# Changing a minibinder for D,D-heptose 1,7-bisphosphate phosphatase

The target is D,D-heptose 1,7-bisphosphate phosphatase: MTVTVTRPPAADAMAPMAFFDRDGVLNEEVDYAFRIDQIVWVEGAFAAVRRLNRLGYRVVVVTNQSGVGRGYYTEDDVRSLHGQMNRIMLENGARIDAFYFSPHHPEAALAAYRADHEDRKPRPGMLLKAMRDFPTERERSFLVGDRDTDIQAAAAAGVRGFLFEGGNLDAFIAGQLERP

The starting minibinder is: MKEDIEIRVDIFFEYAGGGEPPRYTVILEIKTDDGESVQYLNLTEEELEEFLRELEEAVEELRR

The two are predicted to dock like this:
């Protein structure tokens, strides 16, 4: 019998943070994905995350999930999907250290989620919370997103933003890390 | 006669916005010669601590 326990980096360890949008960056955008069978991985997604793990980054997903507030799926559906996505990452030698999502939207059908909440990108709430939750080397930290709202959230949080426009995600990130 | 059993436990942090307490997702994988089982537990920090405590108590009761 073999028992293996994989654990996140120590929560009090100082590390740079790599923020990833989920849809359009790690997986292809298909609007309101909430089941694993809806996930098509972006080329180089596993390699990109694995590279950052090996470079000592804390890898963190930050995603708007307004489908929750619209009543299309639940927070538990999002958590279940993220667990399954991270299991696949782990099977490929990569690891996402944390997931942050915002279920809010100003026009949410469900009143509990109806807000222009500080956690909803382009507002920086999720990024700021992640950097409060974990000691962070902000100068080396960055966000990869596929929308202007992601880049705006990064700027508002004082973190560099890289706009991913498709292609191989690992090649894109490697190129960005070679630049000041 | 002897079966190989692999147990993997992976834990990661998750926050749903709006000021809710953070949660931990536990990925529990059990692989045997007959197949694979995967469970996902979404626990508050308190629930995770209680789960660990209950497991420890159950083991200690077997040793009495």
């Amino acid at each position: 019998m073999t028992v293996t326990v994989t654990r996140p980096p120590a929560a009090d360890a100082m590390a740079p943070m790599a923020f990833f949008d989920r849809d359009g960056v790690l997986n292809e955008e298909v609007d309101y994905a909430f089941r694993i069978d809806q996930i098509v991985w972006v080329e180089g997604a596993f390699a990109a995350v694995r590279r950052l793990n090996r470079l000592g980054y804390r890898v963190v997903v930050v995603t708007n999930q307004s489908g929750v507030g619209r009543g299309y799926y639940t927070e538990d559906d999002v958590r279940s999907l993220h667990g399954q996505m991270n299991r696949i990452m782990l099977e490929n030698g990569a690891r996402i250290d944390a997931f942050y999502f915002s279920p809010h939207h100003p026009e949410a059908a469900l009143a509990a989620y109806r807000a222009d909440h500080e956690d909803r990108k382009p507002r920086p709430g999720m990024l700021l919370k992640a950097m409060r939750d974990f000691p962070t080397e902000r100068e080396r930290s960055f966000l990869v997103g596929d929308r202007d709202t992601d880049i705006q959230a990064a700027a508002a949080a004082g973190v560099r933003g890289f706009l991913f426009e498709g292609g191989n995600l690992d090649a894109f990130i490697a190129g960005q890390l070679e630049r000041p | 006669m002897k079966e190989d059993i692999e147990i993997r436990v992976d834990i990661f942090f998750e926050y749903a916005g709006g000021g809710e307490p953070p949660r931990y997702t536990v990925i529990l994988e059990i692989k045997t010669d007959d197949g694979e089982s995967v469970q996902y537990l979404n626990l508050t920090e308190e629930e995770l601590e209680e789960f660990l405590r209950e497991l420890e108590e159950a083991v200690e009761e077997l040793r009495r």

All structures and effects on binding here are predictions, judged from how a model scores the interface, and none is measured.

## 1. F13L+G17W

Binder F13, in the first strand, rests against target A98, Y100 and F134, while loop residue G17 shares a backbone hydrogen bond with target F101. The mutant is far inferior by the score and cannot be placed reliably. Tryptophan may crowd the loop, but the two changes cannot be separated here.

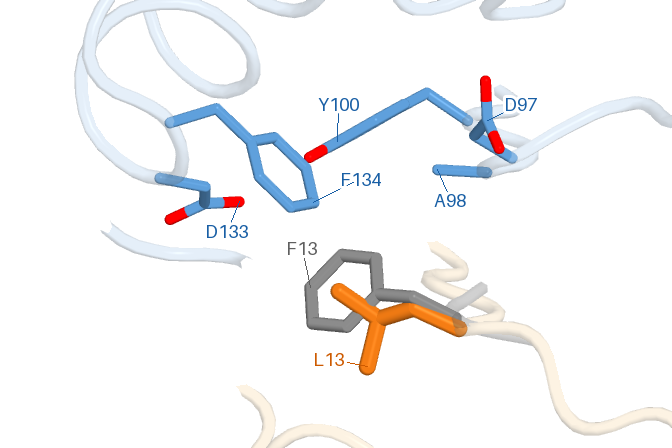
F13L near target A98, Y100 and F134, with the old side chain gray, the new one orange and target residues blue. Throughout, dashed lines are the polar contacts of just the one model drawn; the text follows the consensus of the predictions, so the two can differ.

## 2. R23E

Binder R23, in the second strand, lies against target R79 despite their shared positive charge. By the score, glutamate is far inferior, and its complex is uncertain. An opposite charge should suit R79, so the contacts leave this unexplained.

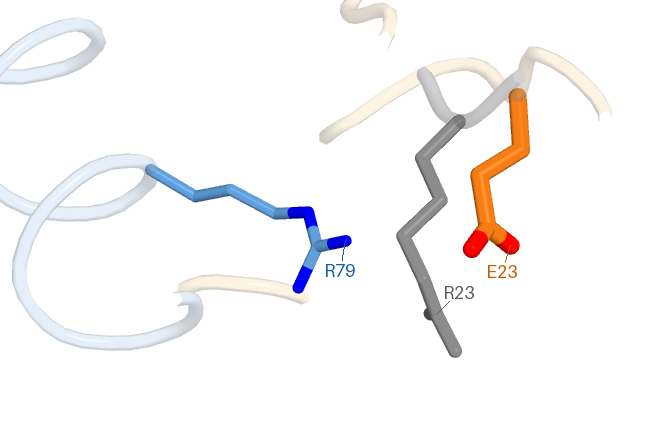
R23E beside target R79.

## 3. F13Q+G18D

Binder F13 covers the A98/Y100/F134 patch, and the G18 backbone hydrogen-bonds to target D119. This pair scores as inferior. Q13 hydrogen-bonds to target Y100 and D133 but leaves A98. D18 bonds to target H117 yet sits near the like-charged D119, and the bond from binder G17 to target F101 disappears. Lost hydrophobic contact or repulsion could be responsible.

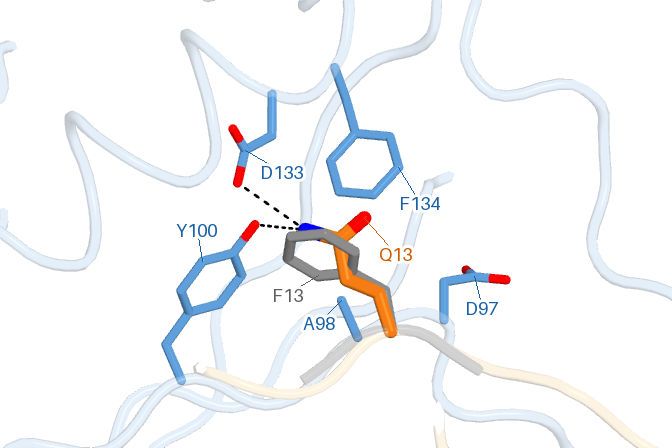
F13Q with target A98, Y100, D133 and F134.

## 4. E14Q

Binder E14, in the first strand, touches target R79, F99 and F101 and hydrogen-bonds to H82. Glutamine is superior by the score, and the mutant becomes the parent sequence. Q14 gives up F101 but keeps the H82 bond and adds one to the R79 backbone. The likely advantage is that an amide can donate a hydrogen bond, which a carboxylate cannot.

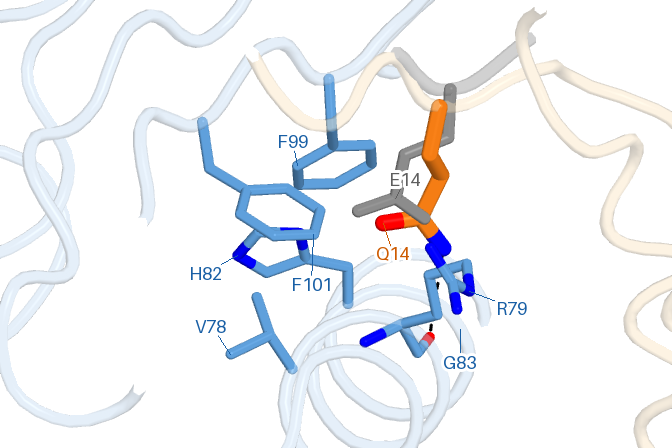
E14Q among target R79, H82, F99 and F101.

## 5. Q14W

Binder Q14 bridges target H82 and the R79 backbone. The score rates tryptophan far inferior, and no dependable complex emerges. The large ring probably neither fits nor reproduces the amide's bonds.

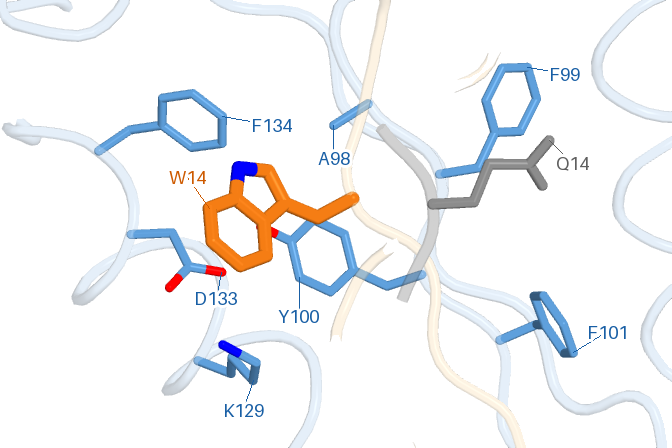
Q14W laid onto the earlier design's pose, with target F99, Y100 and F101.

## 6. F13L+R23Y

Binder F13 now touches target A98, Y100, D133 and F134, and R23 still faces target R79. The result is superior by the score, so both changes enter the parent sequence. L13 retains A98, Y100 and the backbone bond to target F99. Y23 lies against R79 without repelling it, a plausible benefit, although neither change is isolated. Since leucine is tolerated here, G17W becomes the likelier cause of mutant 1's loss.

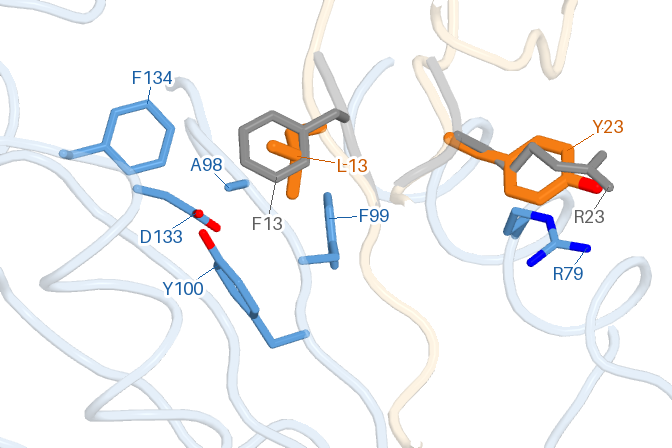
F13L+R23Y with target R79, A98, Y100 and F134.

## 7. D10N+E20K

Binder D10, in the first strand, touches target T6 and L90 and forms a salt bridge with R95. Loop residue E20 has no lasting target contact. Together the changes score as superior, and both are carried forward. N10 keeps L90 and hydrogen-bonds to R95, while K20 forms a salt bridge with target E75. Binder Y24, I27 and V59 also reach target P8, N86 and V3, respectively. The new charge pair may help, but the credit cannot be divided.

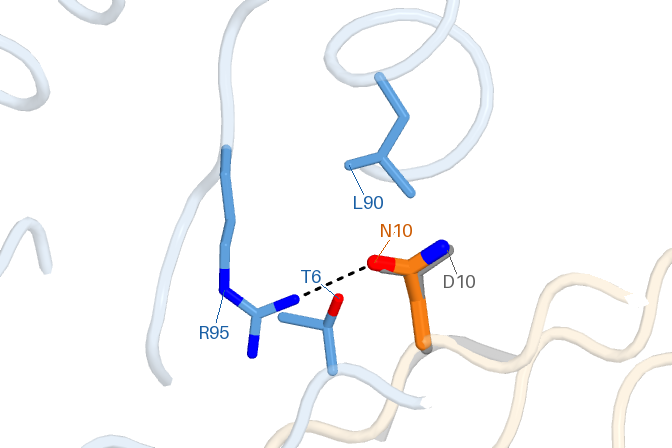
D10N with target T6, L90 and R95.

## 8. Q14L

Binder Q14 sits against target F99 and hydrogen-bonds to H82 and the R79 backbone. Leucine proves far inferior by the score, leaving the binder's placement in doubt. It is similar to glutamine in size, so this site probably needs polar bonds as well as fit.

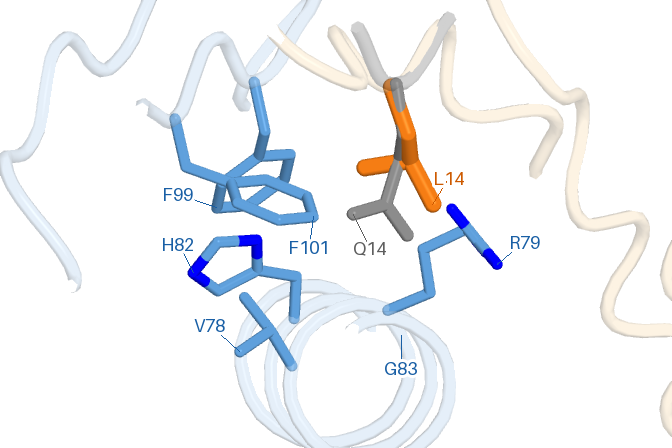
Q14L laid onto the earlier design's pose, with target R79, H82 and F99.

## 9. G17H+E36R

Binder G17 bonds to the target F101 backbone, and E36, in the third strand, forms a salt bridge with target R87. The score marks this mutant as far inferior. H17 trades the F101 bond for contact with target P103 and H104. R36 pairs with target E91 but puts a positive charge near R87. Binder I11 also loses its backbone bond to target T6. Either a displaced loop or repulsion could explain the drop.

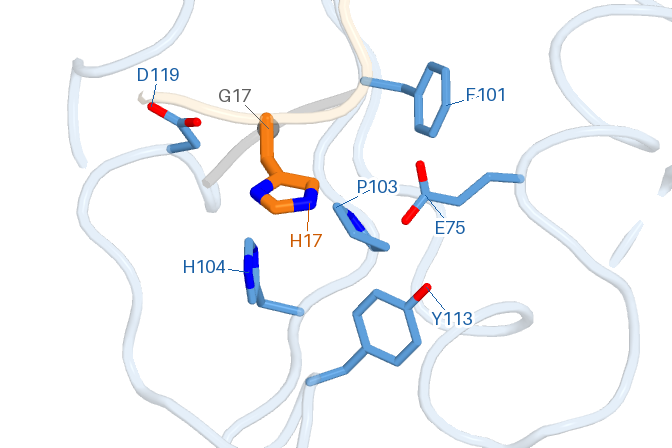
G17H near target F101, P103 and H104.

## 10. E6D

Binder E6, in the first strand, only grazes target T2. Aspartate is about equal by the score, and the parent sequence stays. D6 is just as marginal, so side-chain length seems to matter little.

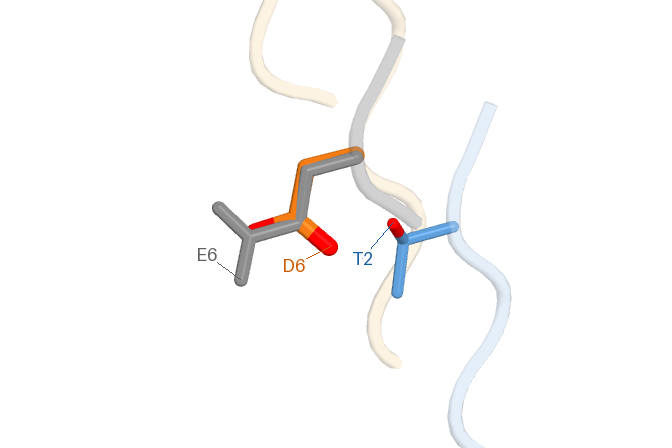
E6D beside target T2.

## 11. R8K+N42D

Binder R8 brushes target T4, and N42, in the third strand, touches target R79. The score is essentially unchanged, and neither change is kept. K8 remains peripheral. D42 gains a salt bridge with R79, while binder A16 loses contact with target E75. The bridge may repay little more than the cost of shedding water.

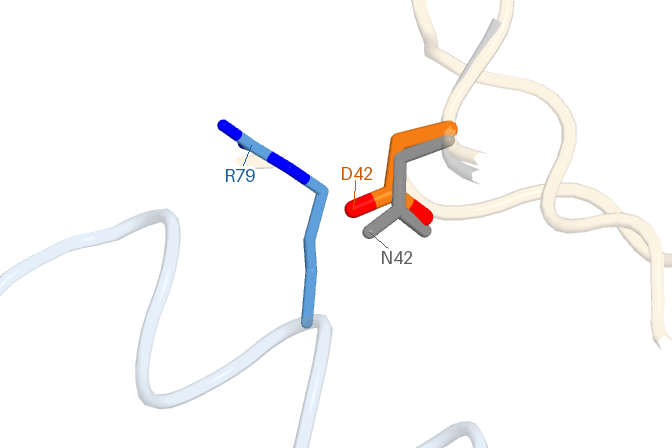
N42D beside target R79.

## 12. G18Q

Binder G18 hydrogen-bonds to target D119 through its backbone. With glutamine, the design is far inferior by the score. Q18 instead touches target H104 and Y113 and bonds to the A112 backbone. Binder Y15 loses D119 too, and A16 loses target E75. As with aspartate, a side chain here appears to disturb the neighboring contacts.

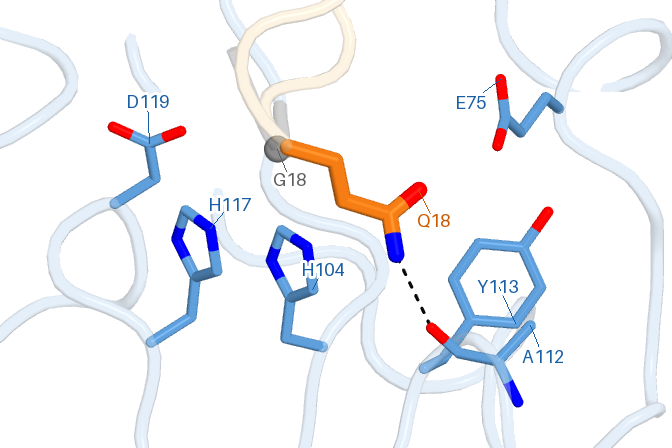
G18Q among target H104, A112, Y113 and D119.

## 13. T25Q+N42M

Binder T25, in the second strand, hardly reaches target R79 and G83, while N42 rests on R79. The combination scores as far inferior. Q25 hydrogen-bonds to the G83 backbone, and M42 keeps R79. However, binder V9 and I11 lose their backbone bonds to target T6, and N10 loses target R95. The longer side chains may shift the sheet and loosen its pairing.

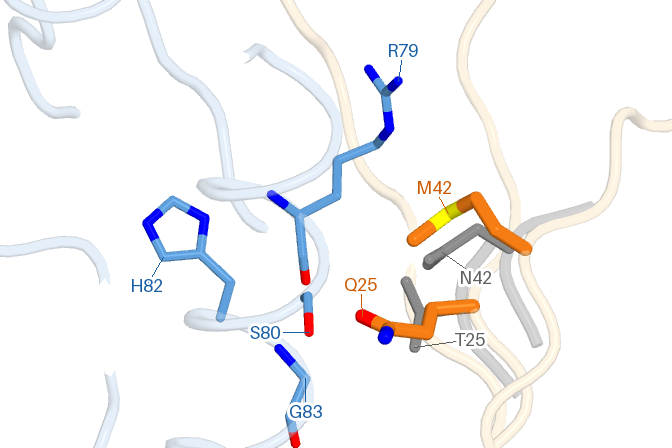
T25Q+N42M near target R79 and G83.

## 14. I11M

Binder I11 touches target R7 and P8, and its backbone bonds to T6 and R95. Methionine is comparable by the score and is not adopted. M11 keeps only P8 and R95. The first strand's pairing slips, with binder E3 and I5 replacing I7 and V9 opposite target T2 and T4. The new backbone bonds may offset those lost.

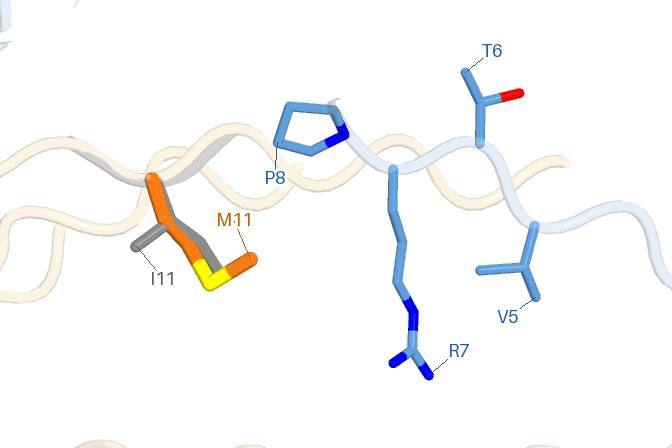
I11M with target T6, R7 and P8.

## 15. Y23H+E29D

In the second strand, binder Y23 lies against target R79, and E29 forms a salt bridge with target R87. By the score, the mutant is level with the parent sequence, which stays. H23 and D29 preserve those contacts, probably because one remains a ring and the other an acid.

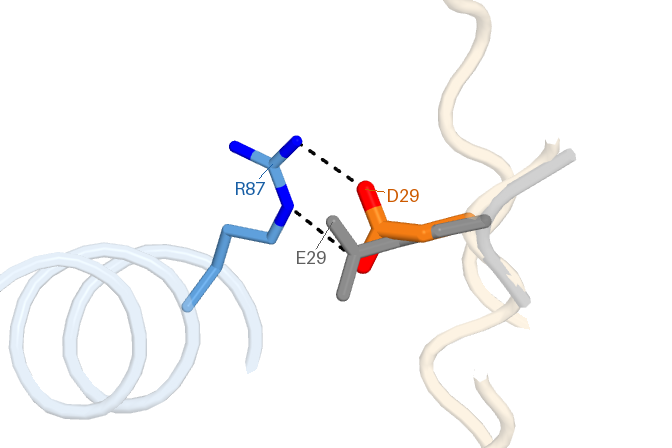
E29D beside target R87.

## What this target wants

The best design is mutant 7, carrying D10N+F13L+E14Q+E20K+R23Y. It is far superior to the start by the score, and its interface is confidently predicted.

Final sequence: MKEDIEIRVNIFLQYAGGGKPPYYTVILEIKTDDGESVQYLNLTEEELEEFLRELEEAVEELRR

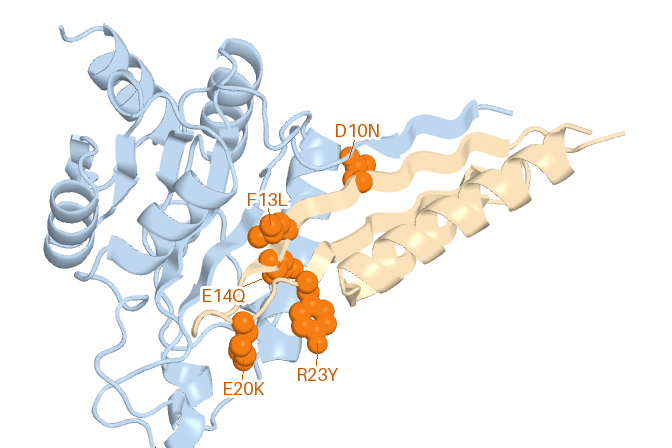
The final complex, with the target pale blue, the binder pale orange and side chains that differ from the start as orange spheres.

The predictions favor an extended backbone that pairs with two target strands: binder positions 5 to 11 with T2, T4 and T6, and positions 13, 15 and 17 with F99 and F101. Along it, they favor a hydrophobic residue at 13 against target A98 and Y100, and especially glutamine at 14 for target H82 and the R79 backbone. Binder Y15 and G18 hold target D119, and glycine is the preferred residue at both 17 and 18.

On the target's helices, the favored arrangement has a neutral ring at binder 23 against R79, lysine at 20 near E75, and acids at 29 and 36 around R87. Binder N10 meets target L90 and R95. Most of these preferences come from paired or untested changes and are less certain. Binder positions 6 and 8 tolerate conservative swaps.

The predictions argue against leucine or tryptophan at 14, glutamate at 23, side chains at the two loop glycines, and lengthening 25 and 42 together. A new hydrogen bond or salt bridge is not expected to help if it costs the existing backbone pairing.